Scientist: The target is an AraC-type arabinose-binding/dimerisation domain-containing protein from Balneolales: MAVRCEITYPSGDQFPERGILSETVHKNDHTALVVMHLAPGEELNEHTSKFPVWIQTMDGQGVLKTPTEEHEMRPGTWIFLNPSEEHAVYPSGDRILRFALVIMK

The starting antibody Fv, numbered sequentially along each of VH and VL, is: VH: QVQLQESGPGLVKPSETLSLTCTVSGGSRRSLKVSWVRQPPGKGLEWIGYINSAGNSNYNPSLKSRLTISVDMSKSQFSLTLSSATAADTAVYYCARAGPKFFSDTFGYWGQGTLVTVSS VL: DIVMTQSPLSLPVTPGEPASISCRSSQSLENFYGNYKLAWYLQKPGQSPQLLIYLGSKRDSGVPDRFSGSGSGTDFTLKISRVEAEDVGVYYCMQYLSFIDTFGQGTRLEIK

Predicted complex (target, then binder):
Amino acid sequence: MAVRCEITYPSGDQFPERGILSETVHKNDHTALVVMHLAPGEELNEHTSKFPVWIQTMDGQGVLKTPTEEHEMRPGTWIFLNPSEEHAVYPSGDRILRFALVIMK
Amino acid sequence: QVQLQESGPGLVKPSETLSLTCTVSGGSRRSLKVSWVRQPPGKGLEWIGYINSAGNSNYNPSLKSRLTISVDMSKSQFSLTLSSATAADTAVYYCARAGPKFFSDTFGYWGQGTLVTVSS
Amino acid sequence: DIVMTQSPLSLPVTPGEPASISCRSSQSLENFYGNYKLAWYLQKPGQSPQLLIYLGSKRDSGVPDRFSGSGSGTDFTLKISRVEAEDVGVYYCMQYLSFIDTFGQGTRLEIK
Repeated sequence: MAVRCEITYPSGDQFPERGILSETVHKNDHTALVVMHLAPGEELNEHTSKFPVWIQTMDGQGVLKTPTEEHEMRPGTWIFLNPSEEHAVYPSGDRILRFALVIMK
Repeated sequence: QVQLQESGPGLVKPSETLSLTCTVSGGSRRSLKVSWVRQPPGKGLEWIGYINSAGNSNYNPSLKSRLTISVDMSKSQFSLTLSSATAADTAVYYCARAGPKFFSDTFGYWGQGTLVTVSS
Repeated sequence: DIVMTQSPLSLPVTPGEPASISCRSSQSLENFYGNYKLAWYLQKPGQSPQLLIYLGSKRDSGVPDRFSGSGSGTDFTLKISRVEAEDVGVYYCMQYLSFIDTFGQGTRLEIK
């Protein structure tokens, strides 16, 4: 049985002028790594994930909102979500919010 | 109590510009996104496009060359213009937004709709 | 463009009988969270559309449980377990996977 690390890098060189851009950086049978780019005024309104998810803020500032709480997202912030947890993410202020979704299948 | 109200002229002459306004009251103003949908008489729903409170928009590709959607957040007004109107643009025009409790990208609130007729 | 195809386009039903409406997309509607970005709307005669189902299978608030949505990938179904007179109207599926939304052609449900 061989164990091999998967090494990948997001493109990282462009933010959307408007809207939402998702970039699937890596995907296999166990996990998916997705980098999200949210222009100001956008909202990623994913009701729930089918899978557990770690969210790591890479750049900009934002808010992760649940029905009962709001959590500040700043570069370096990690937020864990169980599959049952409703959430939305939106940038705060006038900067693009960039964050990673680590989806565990 | 979220309310959306479409307004504009009911009659537009061919080749002129069709213009409509949607006024939104109530509900959350953060990340507000208003979508436009039209329905020709006796036919199905056609998605036109949206704009959010920051001015970011996306348009139905079949209409994009003639279409402008804009927002004035000071008045909570969302506007639609469609240039070079033809009879094919005759329709009931609706504006719509996400429903209550937790935001989604579906249309939980709709305006009553306004008929626009393009005719000589 | 994601094309949405509904069948049947016309569905006469006797009150109390079940009804089933099919919607097929030209590509998968699954997003990275494993959710299907598919909604169902009902437009009753003379009214604006109203949301019934989102995420393929979740009922909007206040929608009776006789309405159910199911399906995956490209194939989706709306079922009404027992049709009532107030269910008359045109049913539309809508994909909302990305930035461009697309409606199906509509299915006219009528009481026969």

Colleague: All structures and binding outcomes here are computed predictions, not measurements.

Scientist: Does VH p.Ser57Thr/VL p.Tyr33Arg improve binding over the start?

Colleague: No, a large regression is predicted, so the start remains our reference. VH Ser57 only grazes target Arg18, whereas VL Tyr33, in CDR-L1, nestles among target Glu46, Thr48, Ser49, Val53 and Ile103 and hydrogen-bonds to His87. The variant cannot be placed reliably. Arginine may suit that partly hydrophobic site poorly.

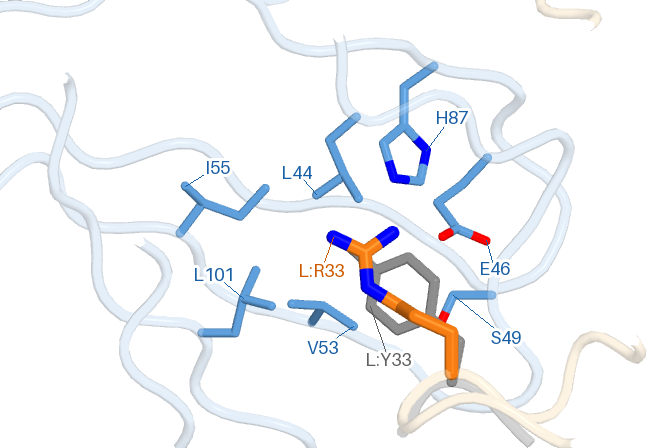
VL p.Tyr33Arg, with the old side chain gray, the new one orange, and target residues including Val53 and His87 blue. Dashes in these pictures mark polar contacts in a single prediction; the text follows the consensus of the predictions, so the two can differ.

Scientist: Would VH p.Asn58Tyr/VL p.Phe32Tyr be a stronger or weaker candidate?

Colleague: Stronger, the prediction suggests, and it becomes the reference. In CDR-H2, VH Tyr58 rests against target Arg18 and Gly19, where asparagine hardly reached. VL Tyr32 keeps phenylalanine's contacts with target Met36 and Leu101, trades Leu44 and Ile103 for Ser22 and Val34, and hydrogen-bonds to His47. The added ring, the added hydroxyl or both could be responsible.

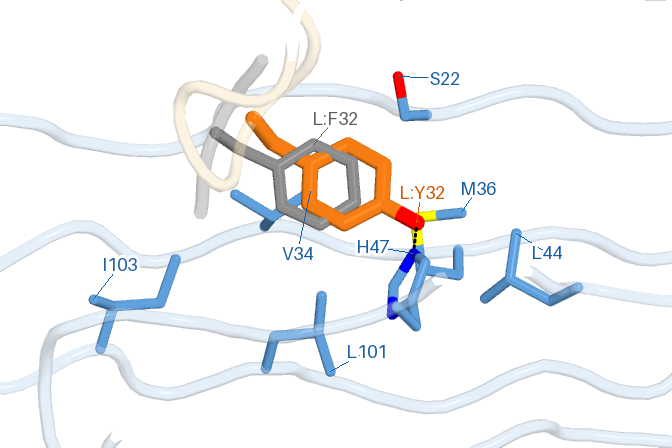
VL p.Phe32Tyr with target Ser22, Val34, Met36 and His47.

Scientist: Is VH p.Thr106His/VL p.Tyr33His harmful or helpful?

Colleague: Harmful, as modelled. VL His33 hydrogen-bonds to target Ser49 and the Lys50 backbone, but gives up Val53, His87, Leu101 and Ile103. The smaller, more polar ring probably underfills the pocket. In CDR-H3, VH position 106 loses only a glancing contact with target Glu46.

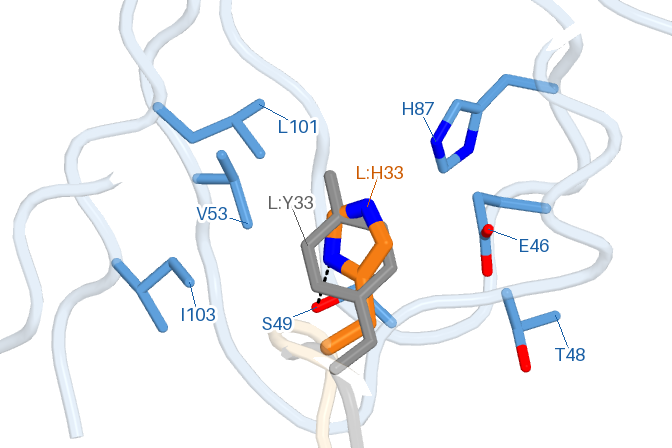
VL p.Tyr33His with target Ser49, Val53 and His87.

Scientist: Is binding lost with VH p.Tyr50Arg/VL p.Phe99Asn?

Colleague: No, predicted binding is preserved, and the reference stays. VH Tyr50 in CDR-H2 hydrogen-bonds to target Glu42, and VL Phe99 in CDR-L3 lies against target Arg18. Neither replacement holds a lasting contact. Those interactions may be dispensable, or offset by new CDR-H2 hydrogen bonds to the backbone of target Gly41.

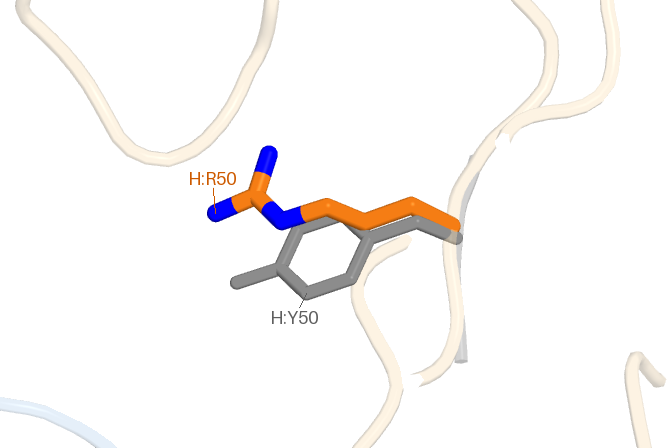
VH p.Tyr50Arg, with the old binder laid onto the new pose.

Scientist: Is binding gained or reduced with VL p.Tyr32Trp/VL p.Tyr33Leu?

Colleague: Greatly reduced, by prediction. VL Trp32 retains most of tyrosine's packing but loses the hydrogen bond to target His47. VL Leu33 touches target His47, Thr48 and Ile103, yet misses Val53 and Leu101 and has no hydroxyl to offer His87. Hydrophobic bulk alone seems insufficient for this pair.

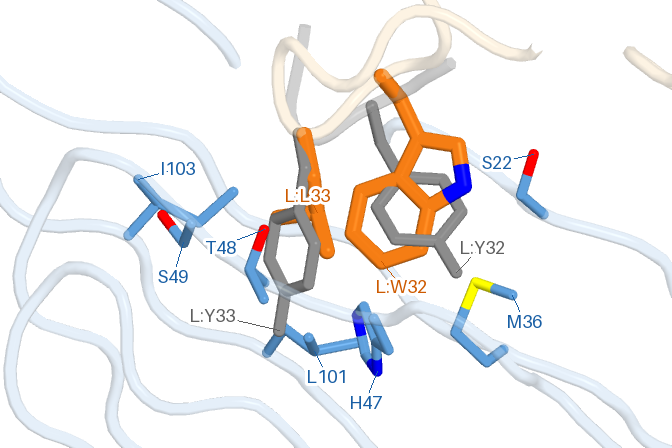
VL p.Tyr32Trp/VL p.Tyr33Leu with target Met36, His47, Thr48 and Ile103.

Scientist: Should VH p.Tyr50Arg/VH p.Tyr58Arg go into affinity maturation?

Colleague: No; it is expected to undermine binding. VH Arg58 forms a salt bridge with target Glu42 but abandons the packing against Arg18 and Gly19. Meanwhile, VH positions 50 and 52 both lose their hydrogen bonds to target Glu42. Since VH Arg50 was tolerated in an earlier round, suspicion falls on position 58, where a charge pair may not make up for the ring.

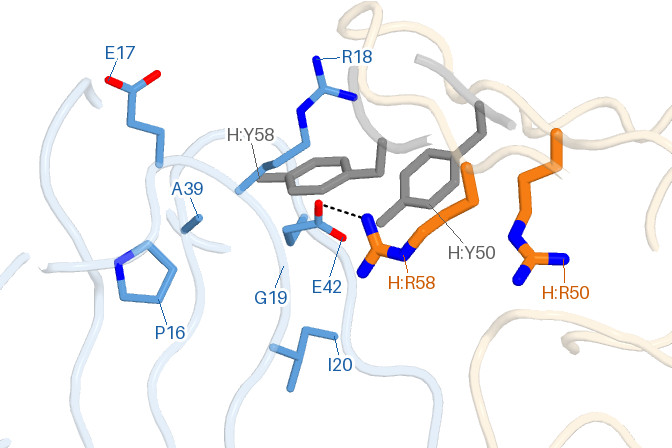
VH p.Tyr50Arg/VH p.Tyr58Arg with target Arg18, Gly19 and Glu42.

Scientist: Does VL p.Tyr32Thr/VL p.Tyr33Val represent an improvement?

Colleague: No, a severe computed regression. The tyrosines cover a hydrophobic patch of target Val34, Met36, Val53, Leu101 and Ile103, and bond to His47 and His87. No dependable binding arrangement emerges for the variant. Short, branched side chains presumably cannot reach as far into the site.

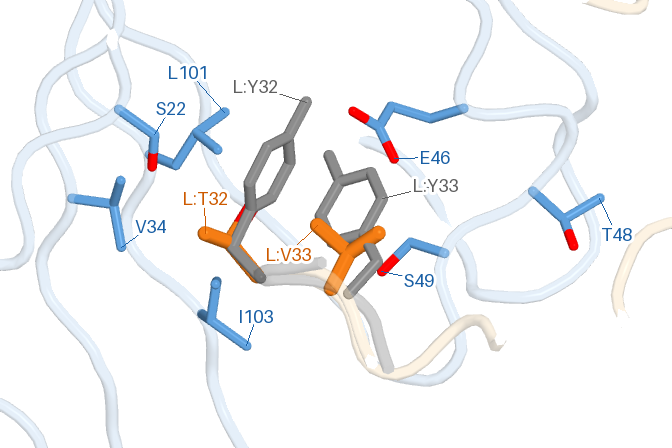
VL p.Tyr32Thr/VL p.Tyr33Val with target Val34, Leu101 and Ile103.

Scientist: Would VH p.Tyr58Asn/VH p.Asp105Asn bind more strongly or more weakly?

Colleague: More weakly, according to the prediction. Back as asparagine, VH position 58 merely brushes target Gly19. VH Asp105 in CDR-H3 hydrogen-bonds to target Asn45 and makes a backbone hydrogen bond with Glu46; its replacement scarcely meets either. Removing a negative charge near that glutamate might look attractive, but any relief appears outweighed by the pair's lost contacts.

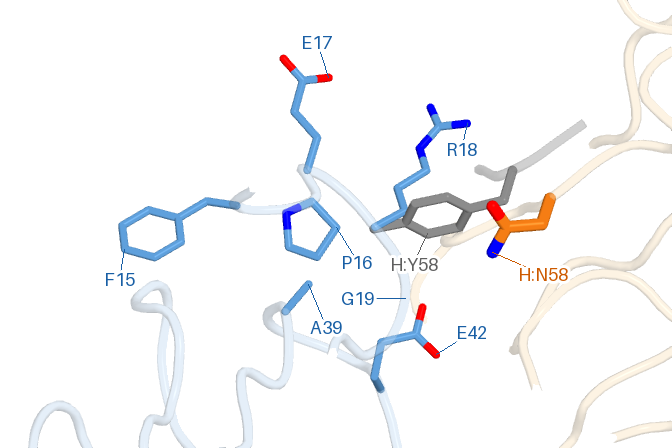
VH p.Tyr58Asn with target Arg18 and Gly19.

Scientist: Is VL p.Tyr33Glu/VL p.Tyr96Asn helpful or harmful?

Colleague: Very harmful, as modelled. VL Glu33 only skims the pocket that tyrosine filled, and VL Asn96 in CDR-L3 loses tyrosine's packing and hydrogen bond with target Glu46. VL Tyr32 also lets go of target His47. A carboxylate is probably unwelcome in a partly hydrophobic site bordered by a glutamate.

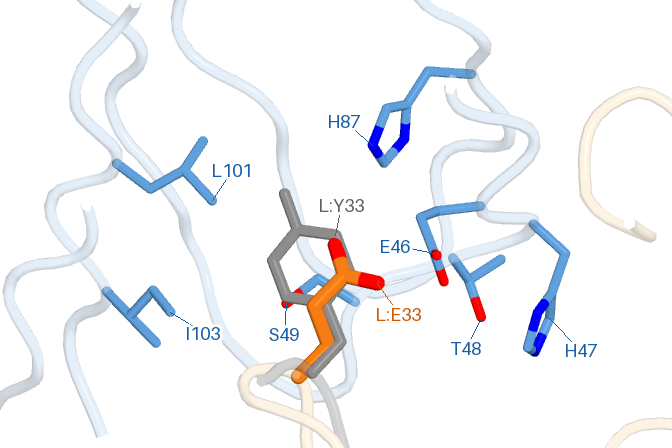
VL p.Tyr33Glu with target Glu46, Thr48, Ser49 and His87.

Scientist: Is binding lost with VH p.Ser53Lys/VL p.Phe99Gln?

Colleague: No, a gain is predicted, making this the new reference. In CDR-H2, the longer VH Lys53 settles against target Gly41, which serine only grazed. VL Gln99 contacts target Ile20, where phenylalanine met Arg18. Elsewhere, VH Ser57 gains a backbone hydrogen bond to target Arg18, and VH Phe102 reaches target Glu86. The lysine forms no salt bridge, so a better overall fit seems the likelier explanation.

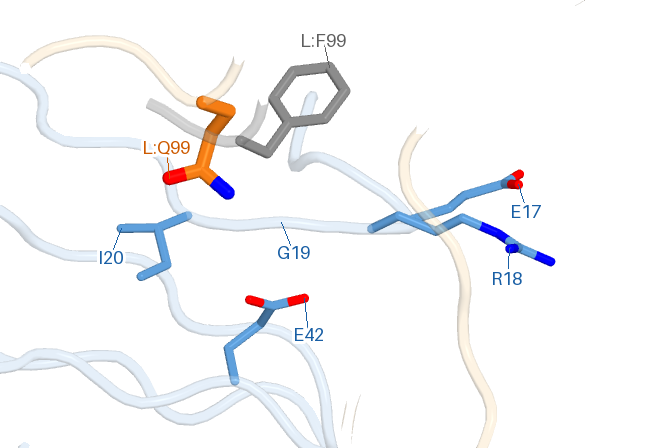
VL p.Phe99Gln with target Arg18, Gly19 and Ile20.

Scientist: Is binding gained or reduced with VH p.Tyr58Asn/VL p.Tyr32His?

Colleague: Reduced, in the computed comparison. VH Asn58 again forfeits the packing against target Arg18 and Gly19. In this reference, VL Tyr32 hydrogen-bonds to target Glu46; histidine bonds to target Ser22 instead and loses Met36, Leu101 and Ile103. Both replacements shrink the contact surface, so either could contribute.

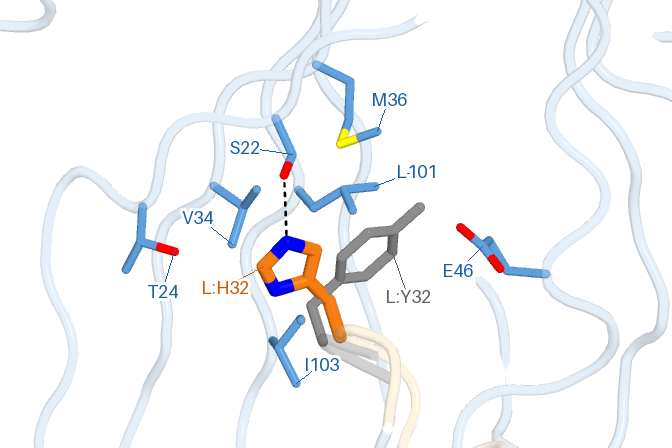
VL p.Tyr32His with target Ser22, Val34, Met36 and Glu46.

Scientist: Should VL p.Tyr33His/VL p.Gln99Trp be carried forward?

Colleague: No; it is predicted to weaken binding. VL His33 bonds to target Ser49 and still touches His87, but loses the hydrogen bond there, along with Val53, Leu101 and Ile103. VL Trp99 leans on target Arg18 instead of Ile20, and the contacts recently gained by VH Ser57 and VH Phe102 disappear.

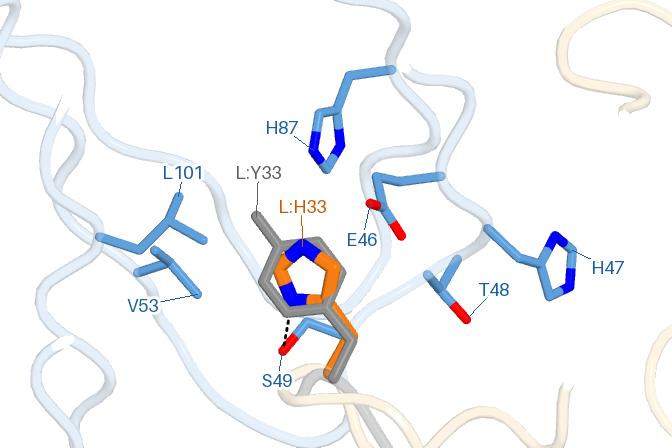
VL p.Tyr33His with target Glu46, Ser49 and His87.

Scientist: Does VH p.Asn52Asp/VL p.Tyr33His improve binding?

Colleague: No, the modelled regression is large, and the variant has no trustworthy placement. VH Asn52 in CDR-H2 normally hydrogen-bonds to target Glu42 and the Pro40 backbone. Aspartate lacks the amide donor and could repel that glutamate, perhaps compounding the loss of the VL Tyr33 pocket contacts.

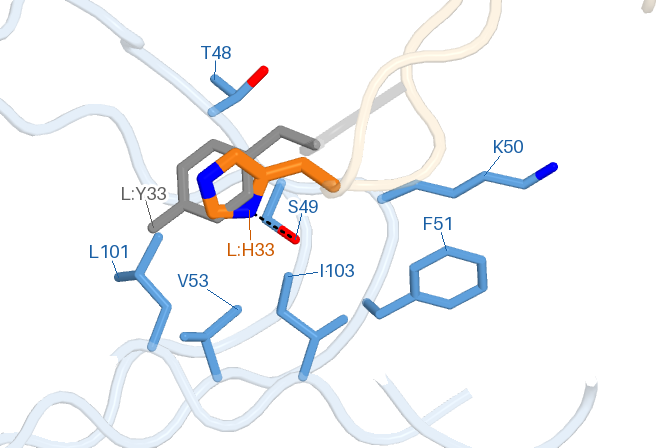
VL p.Tyr33His with target Ser49, Lys50, Val53 and Ile103.

Scientist: Would VH p.Tyr50Ile/VH p.Phe103Tyr be a stronger or weaker candidate?

Colleague: Neither; it is predicted to be about equivalent, so the reference stands. VH Ile50 loses tyrosine's hold on target Glu42, and VH Asn52 loses its bonds as its neighbours engage target Gly41. In CDR-H3, VH Tyr103 keeps phenylalanine's packing against target Asn45, Lys65, Ala88 and Tyr90 and adds a backbone-to-backbone bond with Glu46. Gains and losses may balance.

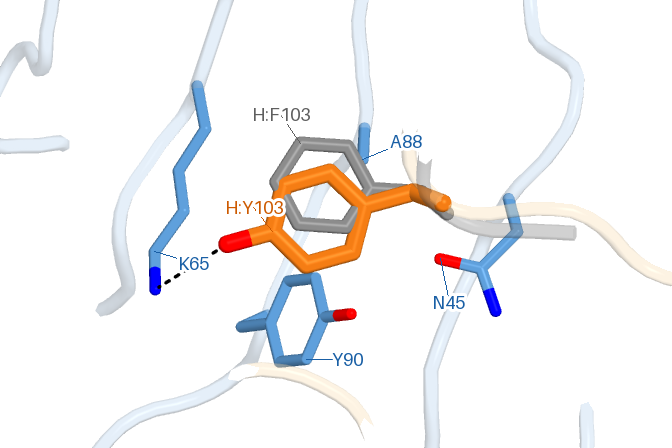
VH p.Phe103Tyr with target Asn45, Lys65, Ala88 and Tyr90.

Scientist: Is VH p.Lys53Ser/VL p.Tyr33Phe harmful or helpful?

Colleague: Very harmful, by prediction. VH Ser53 no longer reaches target Gly41. VL Phe33 still sits against target Val53, His87 and Leu101, but without a hydroxyl it lacks the His87 hydrogen bond. Neighbouring VL Tyr32 also slips off target Met36 and Leu101, suggesting that the loop seats differently.

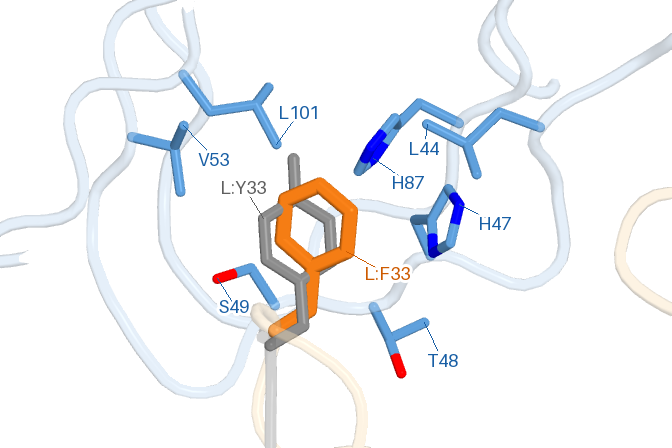
VL p.Tyr33Phe with target Val53, His87 and Leu101.

Scientist: Is binding lost with VH p.Tyr50Trp/VH p.Ser104Phe?

Colleague: Yes, computed binding declines. VH Trp50 loses the hydrogen bond to target Glu42, while VH position 104 in CDR-H3 only grazes target Asn45 before and after. VH Asn52 loses its bonds too. Similar losses were tolerated with VH Ile50, so the contacts do not explain this result.

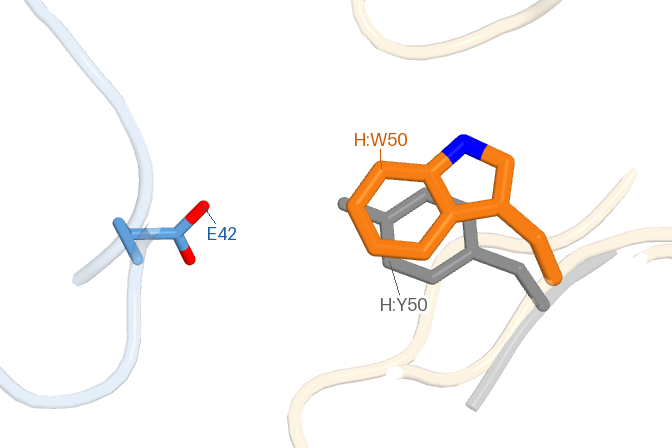
VH p.Tyr50Trp beside target Glu42, with the old binder laid onto the new pose.

Scientist: Is binding gained or reduced with VH p.Ser31Thr/VL p.Tyr33Phe?

Colleague: Reduced, as modelled. VH position 31 in CDR-H1 stays at the fringe of target Glu43. VL Phe33 keeps much of the packing but again loses target Thr48, Ile103 and the hydrogen bond to His87. Declines with different partner replacements suggest that the hydroxyl matters, though neither round isolates it.

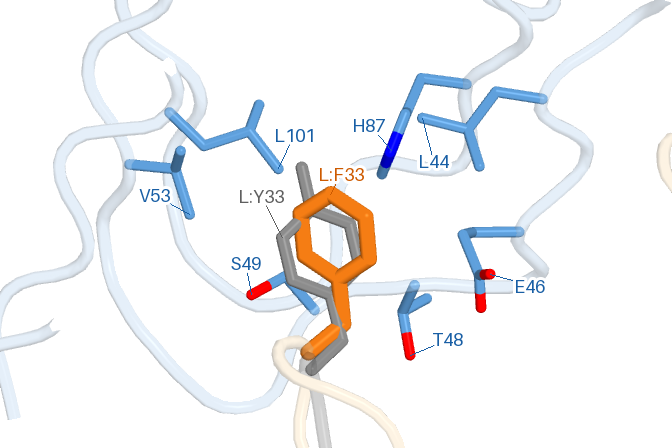
VL p.Tyr33Phe with target Leu44, Thr48, Val53 and His87.

Scientist: Which design is best overall?

Colleague: The reference carrying VH p.Ser53Lys/VH p.Asn58Tyr/VL p.Phe32Tyr/VL p.Phe99Gln. It is predicted to bind far better than the start, with moderate confidence in the interface. Its sequence is: VH: QVQLQESGPGLVKPSETLSLTCTVSGGSRRSLKVSWVRQPPGKGLEWIGYINKAGNSYYNPSLKSRLTISVDMSKSQFSLTLSSATAADTAVYYCARAGPKFFSDTFGYWGQGTLVTVSS VL: DIVMTQSPLSLPVTPGEPASISCRSSQSLENYYGNYKLAWYLQKPGQSPQLLIYLGSKRDSGVPDRFSGSGSGTDFTLKISRVEAEDVGVYYCMQYLSQIDTFGQGTRLEIK

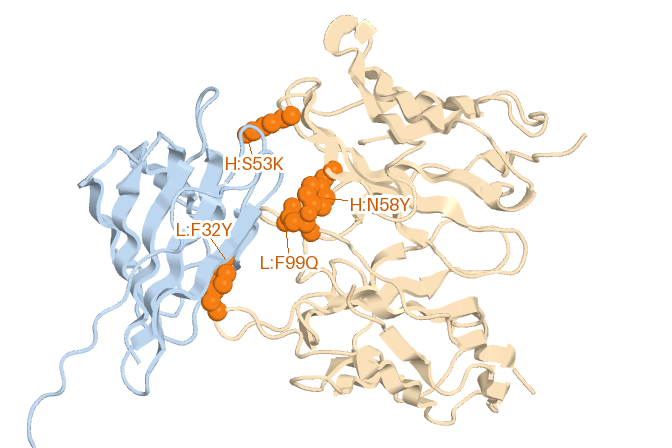
The whole final complex, target pale blue and binder pale orange, with side chains that differ from the start as orange spheres.

Scientist: What does this target want from a binder?

Colleague: Replacements always come in pairs here, so individual preferences are inferences. Above all, the predictions favor adjacent tyrosines at VL 32 and 33, whose rings cover the target's hydrophobic strand residues while hydrogen-bonding to polar neighbours. Every variant replacing VL Tyr33 fares worse, even with phenylalanine.

In CDR-H2, they favor VH Tyr58 against target Arg18 and Gly19, a neutral amide at VH 52, and VH Lys53 together with VL Gln99 in CDR-L3. In CDR-H3, they support keeping an aromatic ring at VH 103 and aspartate at VH 105, both beside target Asn45. VH 50 appears more forgiving, although the tryptophan variant declines.

They argue against shrinking or charging the CDR-L1 tyrosines, swapping them for hydrophobic bulk alone, placing an acid beside target Glu42, or trading the VH Tyr58 ring for a salt bridge.